# Mutating an antibody Fv against a Rhodoluna protein

The target is an unannotated protein from Rhodoluna, and the sequence used here may be just one of its domains. The site spans helices, strands and loops, combining a hydrophobic, aromatic patch with a broad spread of acidic side chains.

Target sequence: MPEPFRISHVVKAPIGVVWNAWTREEELLQWWGPAGLEMSYCAADVKPGGKFHYLMTNEPDANETFEMWGAFDYLEVEPQQRIVFVNYFSDENGGKTRHSMNPDWPLEVKSILTFVEDGDQTLLHLEGAPINAAPHEEELYFQNLESMRIGFGGTFAQLDEHLANALEN

Starting antibody Fv: VH: EVQLVQSGAEVKKPGASVKVSCKASGYDFTSHRMHWVRQAPGQGLEWIGGIKLRLKLKVYRRKFQGRVTMTADTSTSTVYMELSSLRSEDTAVYYCARLPTIGSNGVWGQGTLVTVSS VL: DVQVTQSPSSLSASVGDRVTITCRSSQSLSYFFLPDRLSWYLHKPGKAPQLLIYEASKRASGVPDRFSGSGSGTDFTLTISSLQPEDFATYYCMQKYENIYTFGQGTKVEIK

Predicted starting complex, target first:
């Protein structure tokens, strides 16, 4: 098994603020997702056995509608320390689906998000790996680690800007 | 229909500031990024930065960091771009725009000529 | 910051010619789950830029079939299959990488 996907990010905000940004529905609605898409549906219950279910769309006046449903199933939620979840693409009912453009992408990815307090800022460590995946699905996942870094880089930039605006208010 | 209407041309001296307005109509003003792009005489298009109120997002190109401020007035559906410490090199036509995203076209304002001369 | 290099900086062509313009990014624009975020614009003096191509290869609404885009990752191409009188203009690629937008320096297409 290759090493899991890993990315780390320094957030210039106190750990309690960063924790709230990852665990409150009204916060996730503001920043989560790839840059250039909007969250048009958000339902989040961030607890063990809970679920985050979302729809990302393009802007309302687009030439064509783009929709991307996804979900997290939460396994562990340890306050200001760790969140463990299974993430997947979904249908509108929250059922697991394969990505239509990349059907060999693993159905399920297990992710571990770790929060580490460092003075008045927070270190985030995210690691992920496919679970219950066929060998060719694992291969596709590990061939695309750099693309995942680019995507999470944009998502973390949105988190930073969200928190910078919140702290000024 | 979606429209972006900008304030009129301005003449400024070096060291001054300019504030250009962009009034949006025909869509949800707060849910779309508004970008500012300029073109100096004989030069290409240059992205300055963008603002999106729903995400509380303001992003500026590094070259302009510290000299540019983008603000909005939601009651009038207007975005503003203020550029300070003007130099002759800042002479340009300034556009507000919604730039293409996934599945999306864009729309541009008519442009605002800002002239910086002594 | 990502650098975007457009080539050529100018060209002369006649009506009916096939024109090819290239755009190269210093960073790969590929993101596995989303289309490449590269666009092509046409710009004439005194007018706002006009979108031709978005997502590397999709024509914007109302854009004629003679305009096509191709490429992925770092290398992208705009092709005009048969140049028309209204196509003499300056063309720009524009890319999005993270939350930063970058235009190429432009290609001026002039009548021969």
């Amino acid at each position: 098994m290759p090493e899991p996907f890993r990315i780390s990010h320094v957030v210039k905000a106190p750990i309690g603020v960063v924790w709230n940004a990852w665990t409150r529905e009204e916060e996730l609605l503001q920043w989560w997702g790839p840059a250039g898409l909007e969250m048009s549906y958000c339902a989040a219950d961030v607890k063990p056995g809970g679920k985050f279910h979302y729809l990302m769309t393009n802007e309302p006046d687009a030439n064509e509608t783009f929709e991307m449903w996804g979900a997290f199933d939460y396994l562990e939620v340890e306050p200001q320390q760790r969140i463990v979840f299974v993430n997947y693409f979904s249908d509108e009912n929250g059922g697991k689906t394969r990505h239509s453009m990349n059907p060999d992408w693993p159905l399920e990815v297990k992710s571990i998000l770790t929060f580490v307090e460092d003075g008045d800022q927070t270190l985030l460590h995210l690691e992920g790996a496919p679970i219950n995946a066929a060998p060719h699905e694992e291969e596709l996942y590990f061939q695309n680690l750099e693309s995942m870094r680019i995507g999470f880089g944009g998502t973390f930039a949105q988190l930073d800007e969200h928190l910078a605006n919140a702290l000024e208010n | 229909e979606v429209q972006l209407v900008q304030s009129g041309a301005e003449v400024k001296k070096p060291g001054a500031s300019v504030k250009v307005s962009c009034k949006a109509s025909g869509y949800d003003f707060t849910s779309h990024r508004m970008h500012w792009v300029r073109q100096a005489p004989g030069q290409g298009l240059e992205w300055i930065g963008g603002i999106k109120l729903r995400l509380k997002l303001k992003v500026y190109r590094r070259k302009f960091q510290g000299r540019v401020t983008m603000t909005a007035d939601t009651s009038t559906s207007t975005v503003y771009m203020e550029l300070s410490s003007l130099r002759s090199e800042d002479t340009a036509v300034y556009y507000c725009a919604r730039l293409p995203t996934i599945g999306s076209n864009g729309v541009w304002g008519q442009g605002t000529l800002v002239t910086v001369s002594s | 910051d990502v650098q975007v290099t457009q080539s050529p900086s100018s060209l002369s062509a006649s009506v009916g010619d096939r024109v090819t313009i290239t755009c190269r990014s210093s960073q790969s624009l590929s993101y596995f789950f989303l289309p490449d975020r590269l666009s092509w614009y046409l710009h004439k003096p005194g007018k706002a830029p006009q979108l031709l191509i978005y997502e590397a290869s999709k024509r914007a609404s109302g854009v004629p079939d003679r305009f096509s885009g191709s490429g992925s990752g770092t290398d992208f191409t705009l092709t005009i299959s048969s140049l028309q009188p209204e196509d003499f203009a300056t063309y720009y690629c524009m890319q999005k990488y993270e939350n930063i937008y970058t235009f190429g320096q432009g290609t001026k297409v002039e009548i021969k």

Residues are numbered sequentially along each chain, and the antibody's are marked VH or VL. All structures, and all verdicts on whether a mutation helps, harms or maintains binding, are computed rather than measured. Each mutant is built on and compared with the current lead, the best design up to that point.

## VL Glu98 to Phe

Changing VL Glu98 to Phe is predicted to be deleterious. This CDR-L3 glutamate only grazes target Gly153 and Gly154. A bulky ring may fit poorly against that helix, but the mutant cannot be placed reliably enough to tell. The starting design remains the lead.

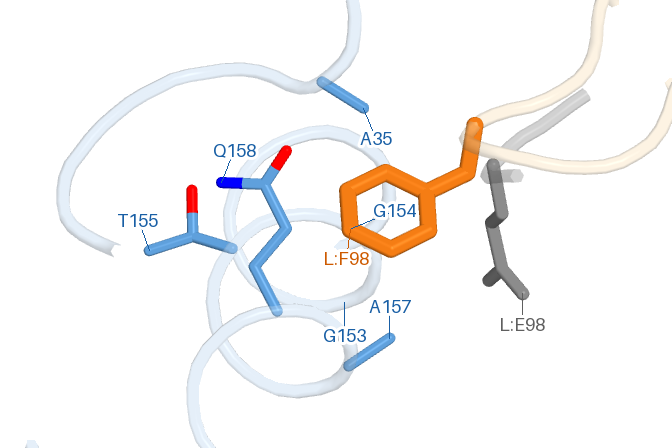
VL Glu98 to Phe, laid onto the earlier pose near target Gly153 and Gly154, with the old side chain gray, the new one orange and target residues blue. Dashes in these pictures mark polar contacts in a single prediction; some don't hold up in repeat predictions, and the text doesn't count them.

## VL Phe32 to Asn

Replacing VL Phe32 with Asn is predicted to be deleterious. In CDR-L1, the phenylalanine rests against target Asn102, Trp105, Leu140 and Asn144, while its backbone hydrogen-bonds to Asn102 and Ser147. The mutant has no dependable pose, though a small polar amide is plausibly a poor substitute on this partly hydrophobic surface. The lead is unchanged.

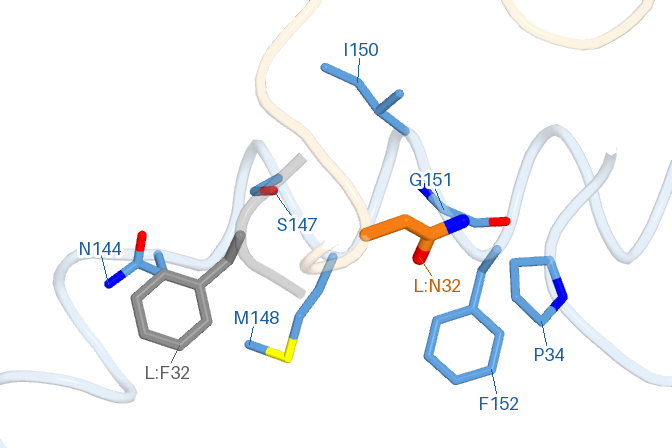
VL Phe32 to Asn, laid onto the earlier pose near target Asn144, Ser147 and Ile150.

## VH His32 to Arg and VL Glu55 to Thr

Together, VH His32 to Arg and VL Glu55 to Thr are predicted to be deleterious. The CDR-H1 histidine hydrogen-bonds to target Glu59 and Asp61 and lies against Pro60. The CDR-L2 glutamate sits near the like-charged target Glu64.

On charge alone both mutations look sensible, yet the model settles on no clear binding mode. Losing the histidine's fit may outweigh any electrostatic gain, but the two effects cannot be separated. Neither mutation is kept.

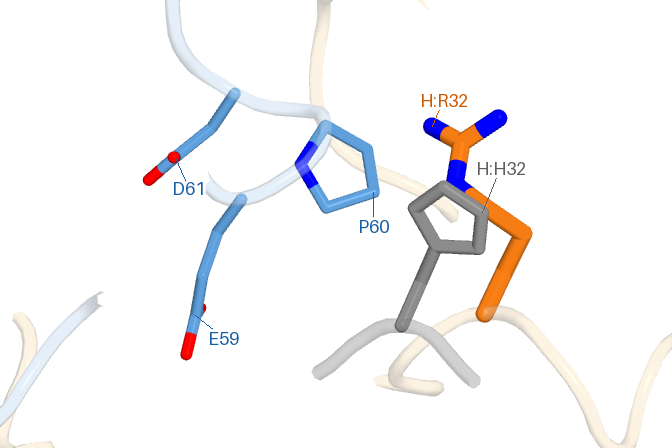
VH His32 to Arg beside target Glu59, Pro60 and Asp61.

## VL Ser61 to Gly

For VL Ser61 to Gly, the prediction is neutral. Neither residue makes a lasting contact with the target from this CDR-L2 position, which probably explains the tolerance. Elsewhere, VH Ser31 meets target Pro60 and VH Leu55 leaves target Gln30. The lead keeps its serine.

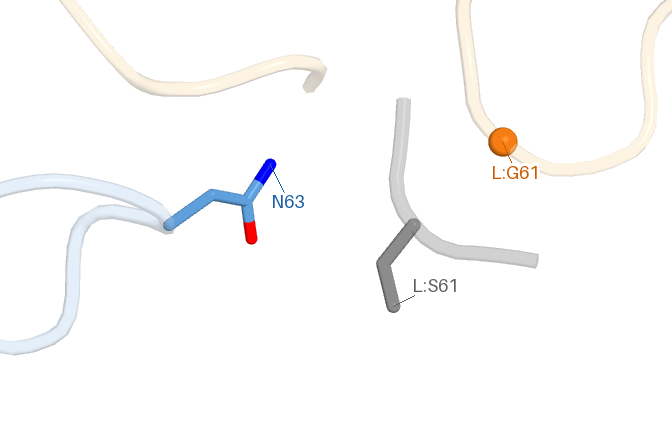
VL Ser61 to Gly, shown with target Asn63.

## VL Lys96 to Tyr

Mutating VL Lys96 to Tyr is predicted to be strongly beneficial. The CDR-L3 lysine touches target Ala35, whereas the tyrosine has no persistent target contact, so direct interactions do not explain the gain.

Other contacts shift: VH Ser31 and His32 gain interactions with target Pro60, and the VH Arg33 backbone bonds to target Glu59. Hydrogen bonds disappear from VH His32 to target Glu59 and Asp61, and from VH Lys56 to target Asn165. Tyrosine may act indirectly, by supporting the antibody's loops better. This mutant becomes the current lead.

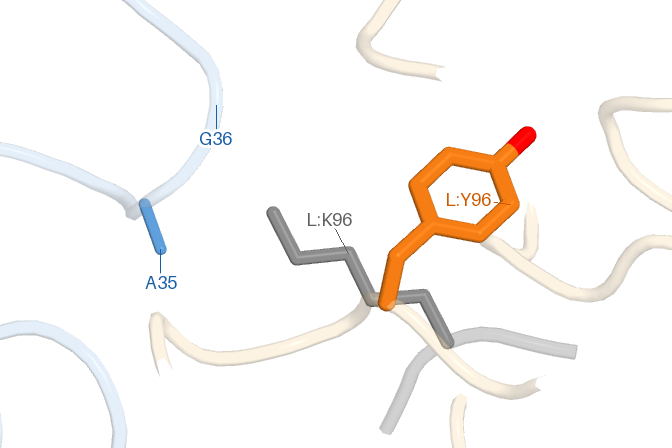
VL Lys96 to Tyr near target Ala35 and Gly36.

## VH Arg33 to His and VH Gly103 to Trp

Pairing VH Arg33 to His with VH Gly103 to Trp is predicted to be strongly deleterious. Both original residues hydrogen-bond through their backbones, the arginine to target Glu59 and the CDR-H3 glycine to the main chain of target Asn63 and Glu64.

No trustworthy pose emerges for the mutant. Such a close approach may leave no room for tryptophan, although the histidine could share the blame. Both are dropped.

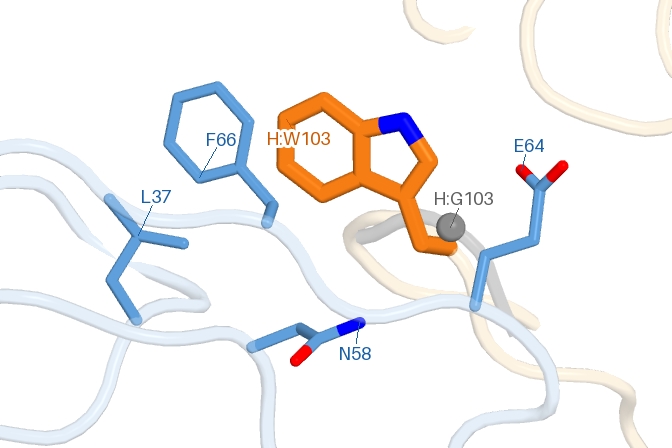
VH Gly103 to Trp among target Leu37, Asn58, Glu64 and Phe66.

## VH Lys52 to Gly and VH Lys58 to Phe

The CDR-H2 combination of VH Lys52 to Gly and VH Lys58 to Phe is predicted to be deleterious. VH Lys52 forms a salt bridge with target Glu38, which glycine cannot replace. The VH Lys58 backbone bonds to target Asn165, while the phenylalanine merely brushes target Glu168. Either loss could matter, and both lysines stay.

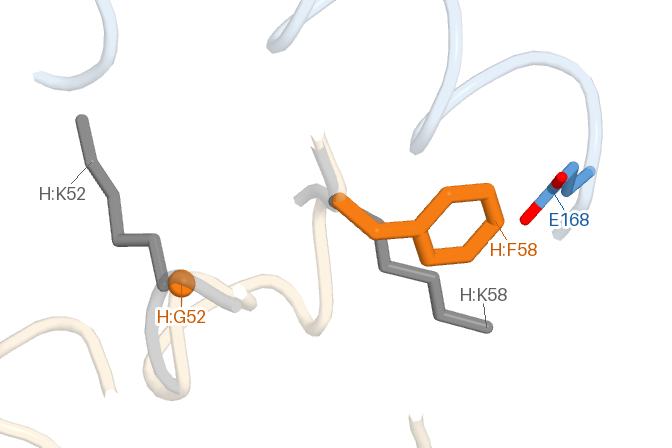
VH Lys52 to Gly and VH Lys58 to Phe, with the old binder laid onto the new pose and target Glu168 drawn.

## VH Leu57 to Arg

Switching VH Leu57 to Arg is predicted to be beneficial. The CDR-H2 leucine lies against target Glu161 and Asn165. Arginine preserves that packing, reaches target His162, forms a salt bridge with Glu161 and hydrogen-bonds to the backbone of target Gln30. A polar side chain probably suits this polar surface better than leucine does. The mutation joins the current lead.

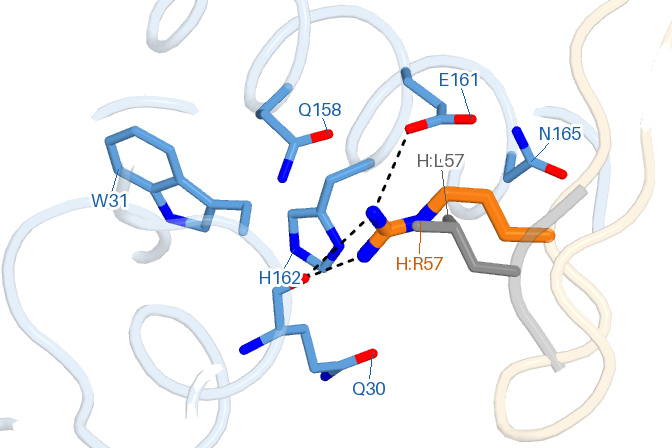
VH Leu57 to Arg with target Gln30, Glu161, His162 and Asn165.

## VL Phe32 to Ile and VL Tyr97 to Phe

Made together, VL Phe32 to Ile and VL Tyr97 to Phe are predicted to be beneficial. Isoleucine gives up target Leu140 but still nestles against Asn102, Trp105 and Asn144, and its backbone bonds to Asn102 as well as Ser147. Unlike the earlier asparagine, it keeps the position hydrophobic.

In CDR-L3, phenylalanine retains packing with target Ile150 but loses the tyrosine's contact with Gly154 and its hydrogen bonds to the backbone of both residues. Those bonds appear dispensable here. Elsewhere, VH Arg33 and Asn105 gain interactions with target Glu59, while bonds to target Asn63 are lost. Neither mutation can be credited alone, and both enter the current lead.

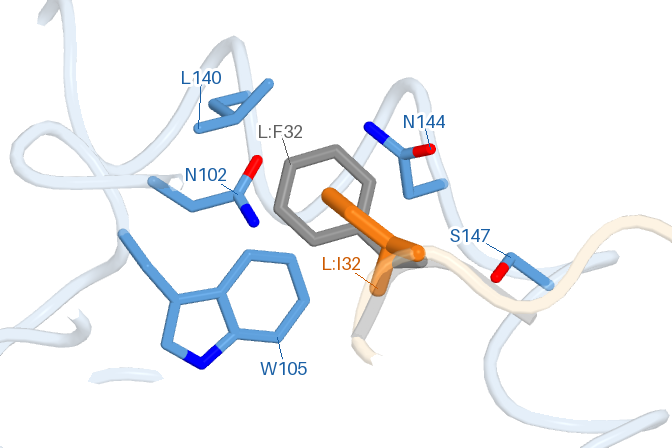
VL Phe32 to Ile with target Asn102, Trp105, Leu140, Asn144 and Ser147.

## VH Arg57 to Asn

VH Arg57 to Asn is predicted to be neutral. In the current lead, the arginine no longer shows its salt bridge but still bonds to the target Gln30 backbone. Asparagine loses that bond and keeps the packing with target Glu161 and Asn165, while VH Arg33 switches its salt bridge from target Glu59 to Glu161. Positive charge therefore seems optional at VH position 57. The lead retains arginine.

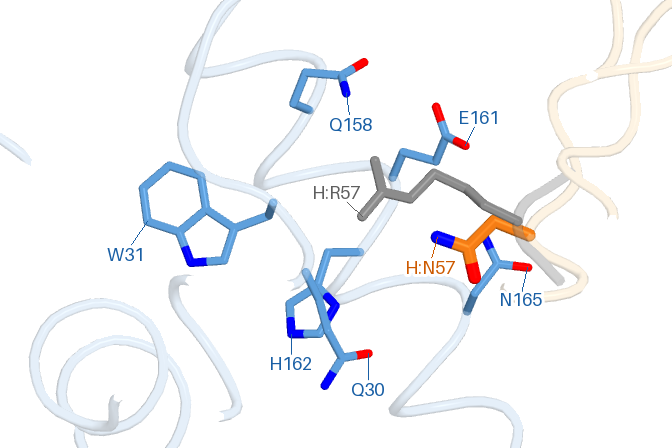
VH Arg57 to Asn near target Gln30, Glu161 and Asn165.

## VH Val59 to Glu

With VH Val59 to Glu, the predicted effect is neutral. Both side chains lean on target Glu161 from CDR-H2, despite the repulsion expected between glutamates. Shifts elsewhere may compensate: VH Lys52, for example, gains a salt bridge to target Glu59 as VH Arg33 loses its own. Valine stays.

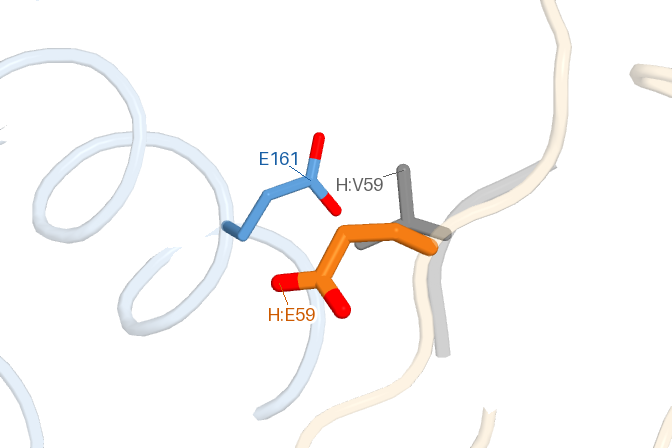
VH Val59 to Glu beside target Glu161.

## VH Ile102 to Pro

Changing VH Ile102 to Pro is predicted to be strongly deleterious. The CDR-H3 isoleucine fits against target Leu37, Asn58 and Phe66. Proline keeps the backbone hydrogen bond to Asn58 and touches target Gly36 and Leu37, but loses the packing with Asn58 and Phe66.

Polar contacts to target Glu38 and Glu59 also go, suggesting that the short, rigid ring both underfills the hydrophobic patch and disturbs the wider fit. Isoleucine is retained.

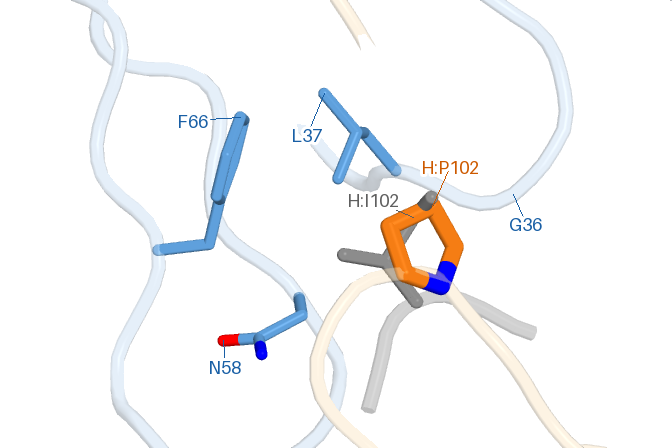
VH Ile102 to Pro with target Gly36, Leu37, Asn58 and Phe66.

## VH Ser31 to Ala and VH Arg57 to Gly

The mutant carrying VH Ser31 to Ala and VH Arg57 to Gly is predicted to be deleterious. Alanine maintains the CDR-H1 serine's contact with target Pro60. Glycine loses the bond to target Gln30 and scarcely reaches Glu161 and Asn165. That makes glycine the likelier cause, though it is not tested alone. Neither is carried forward.

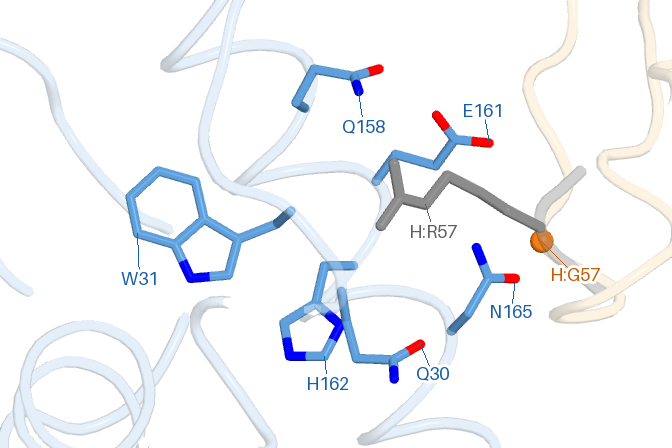
VH Arg57 to Gly near target Gln30, Glu161 and Asn165.

## VH Arg54 to Tyr and VH Arg57 to Thr

Combining VH Arg54 to Tyr with VH Arg57 to Thr is predicted to be deleterious. Tyrosine forfeits the salt bridge to target Glu38 and finds no stable replacement. Threonine still meets target Glu161 and Asn165 but lacks the Gln30 bond. Because asparagine is tolerated with those same contacts, the lost salt bridge is the more plausible cause. Both arginines remain.

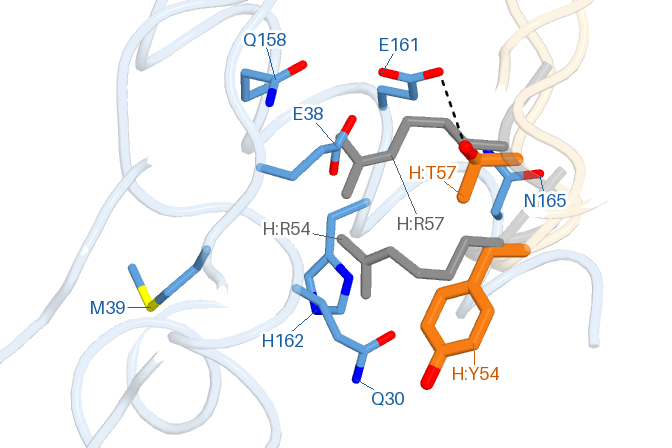
VH Arg54 to Tyr and VH Arg57 to Thr with target Gln30, Glu38, Glu161 and Asn165.

## VL Leu34 to Val

Shortening VL Leu34 to Val is predicted to be deleterious. The CDR-L1 leucine spans target Pro34 and Phe66, while valine reaches only Pro34. Some VH contacts with target Glu38 and Glu59 also vanish. Reach appears to matter alongside hydrophobicity, and leucine stays.

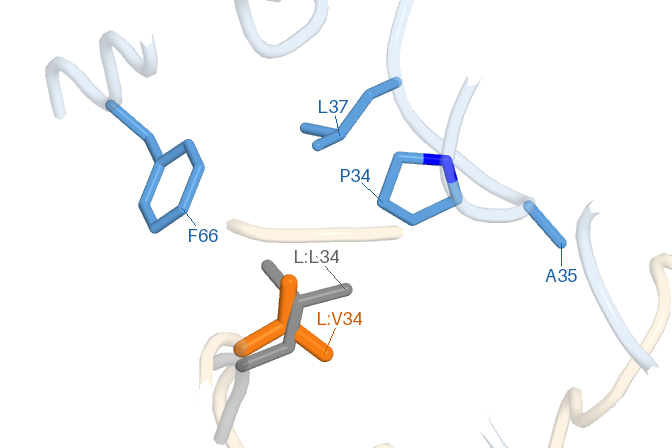
VL Leu34 to Val with target Pro34, Ala35, Leu37 and Phe66.

## VL Phe33 to Leu

Replacing VL Phe33 with Leu is predicted to be strongly deleterious. The CDR-L1 ring sits among target Phe89, His99, Asn102 and Trp105. Leucine keeps all of these except Asn102 and adds a backbone hydrogen bond to His99, so the local contacts hardly explain so large a penalty. A flat aromatic ring may complement the target's rings better than a branched chain does. The mutation is not kept.

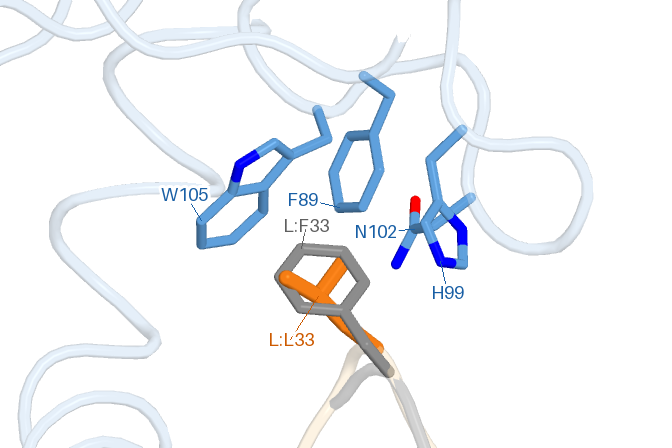
VL Phe33 to Leu among target Phe89, His99, Asn102 and Trp105.

## The final design

The best design carries VH Leu57 to Arg, VL Phe32 to Ile, VL Lys96 to Tyr and VL Tyr97 to Phe. Together they are predicted to be strongly beneficial relative to the start, and the interface is modelled with confidence.

Final sequence: VH: EVQLVQSGAEVKKPGASVKVSCKASGYDFTSHRMHWVRQAPGQGLEWIGGIKLRLKRKVYRRKFQGRVTMTADTSTSTVYMELSSLRSEDTAVYYCARLPTIGSNGVWGQGTLVTVSS VL: DVQVTQSPSSLSASVGDRVTITCRSSQSLSYIFLPDRLSWYLHKPGKAPQLLIYEASKRASGVPDRFSGSGSGTDFTLTISSLQPEDFATYYCMQYFENIYTFGQGTKVEIK

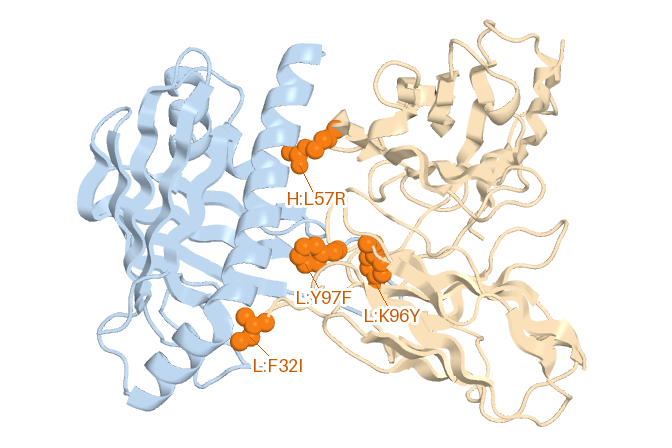
The whole final complex, with the target pale blue, the binder pale orange and side chains that differ from the start as orange spheres.

## What this target wants from a binder

The predictions favor well-fitted hydrophobic side chains in CDR-L1 and CDR-H3. These are an aromatic ring at VL 33 against target Phe89, His99 and Trp105, a nonpolar residue at VL 32, and enough reach at VL Leu34 and VH Ile102 to meet target Phe66. In CDR-L3, they prefer tyrosine to lysine at VL 96, apparently for indirect reasons, and accept phenylalanine at VL 97 against target Ile150.

On the polar surfaces, they favor arginine or asparagine at VH 57, facing target Glu161 and Asn165. Paired mutations suggest, less firmly, keeping VH Lys52 and Arg54 opposite target Glu38, VH His32 and Arg33 beside target Glu59, and glycine at VH 103.

The models argue against shortening the side chains that reach target Phe66, removing the ring at VL 33, or placing phenylalanine at VL 98. Even on this acidic site, charge alone is an unreliable guide to predicted binding, and the fit of each side chain needs equal attention.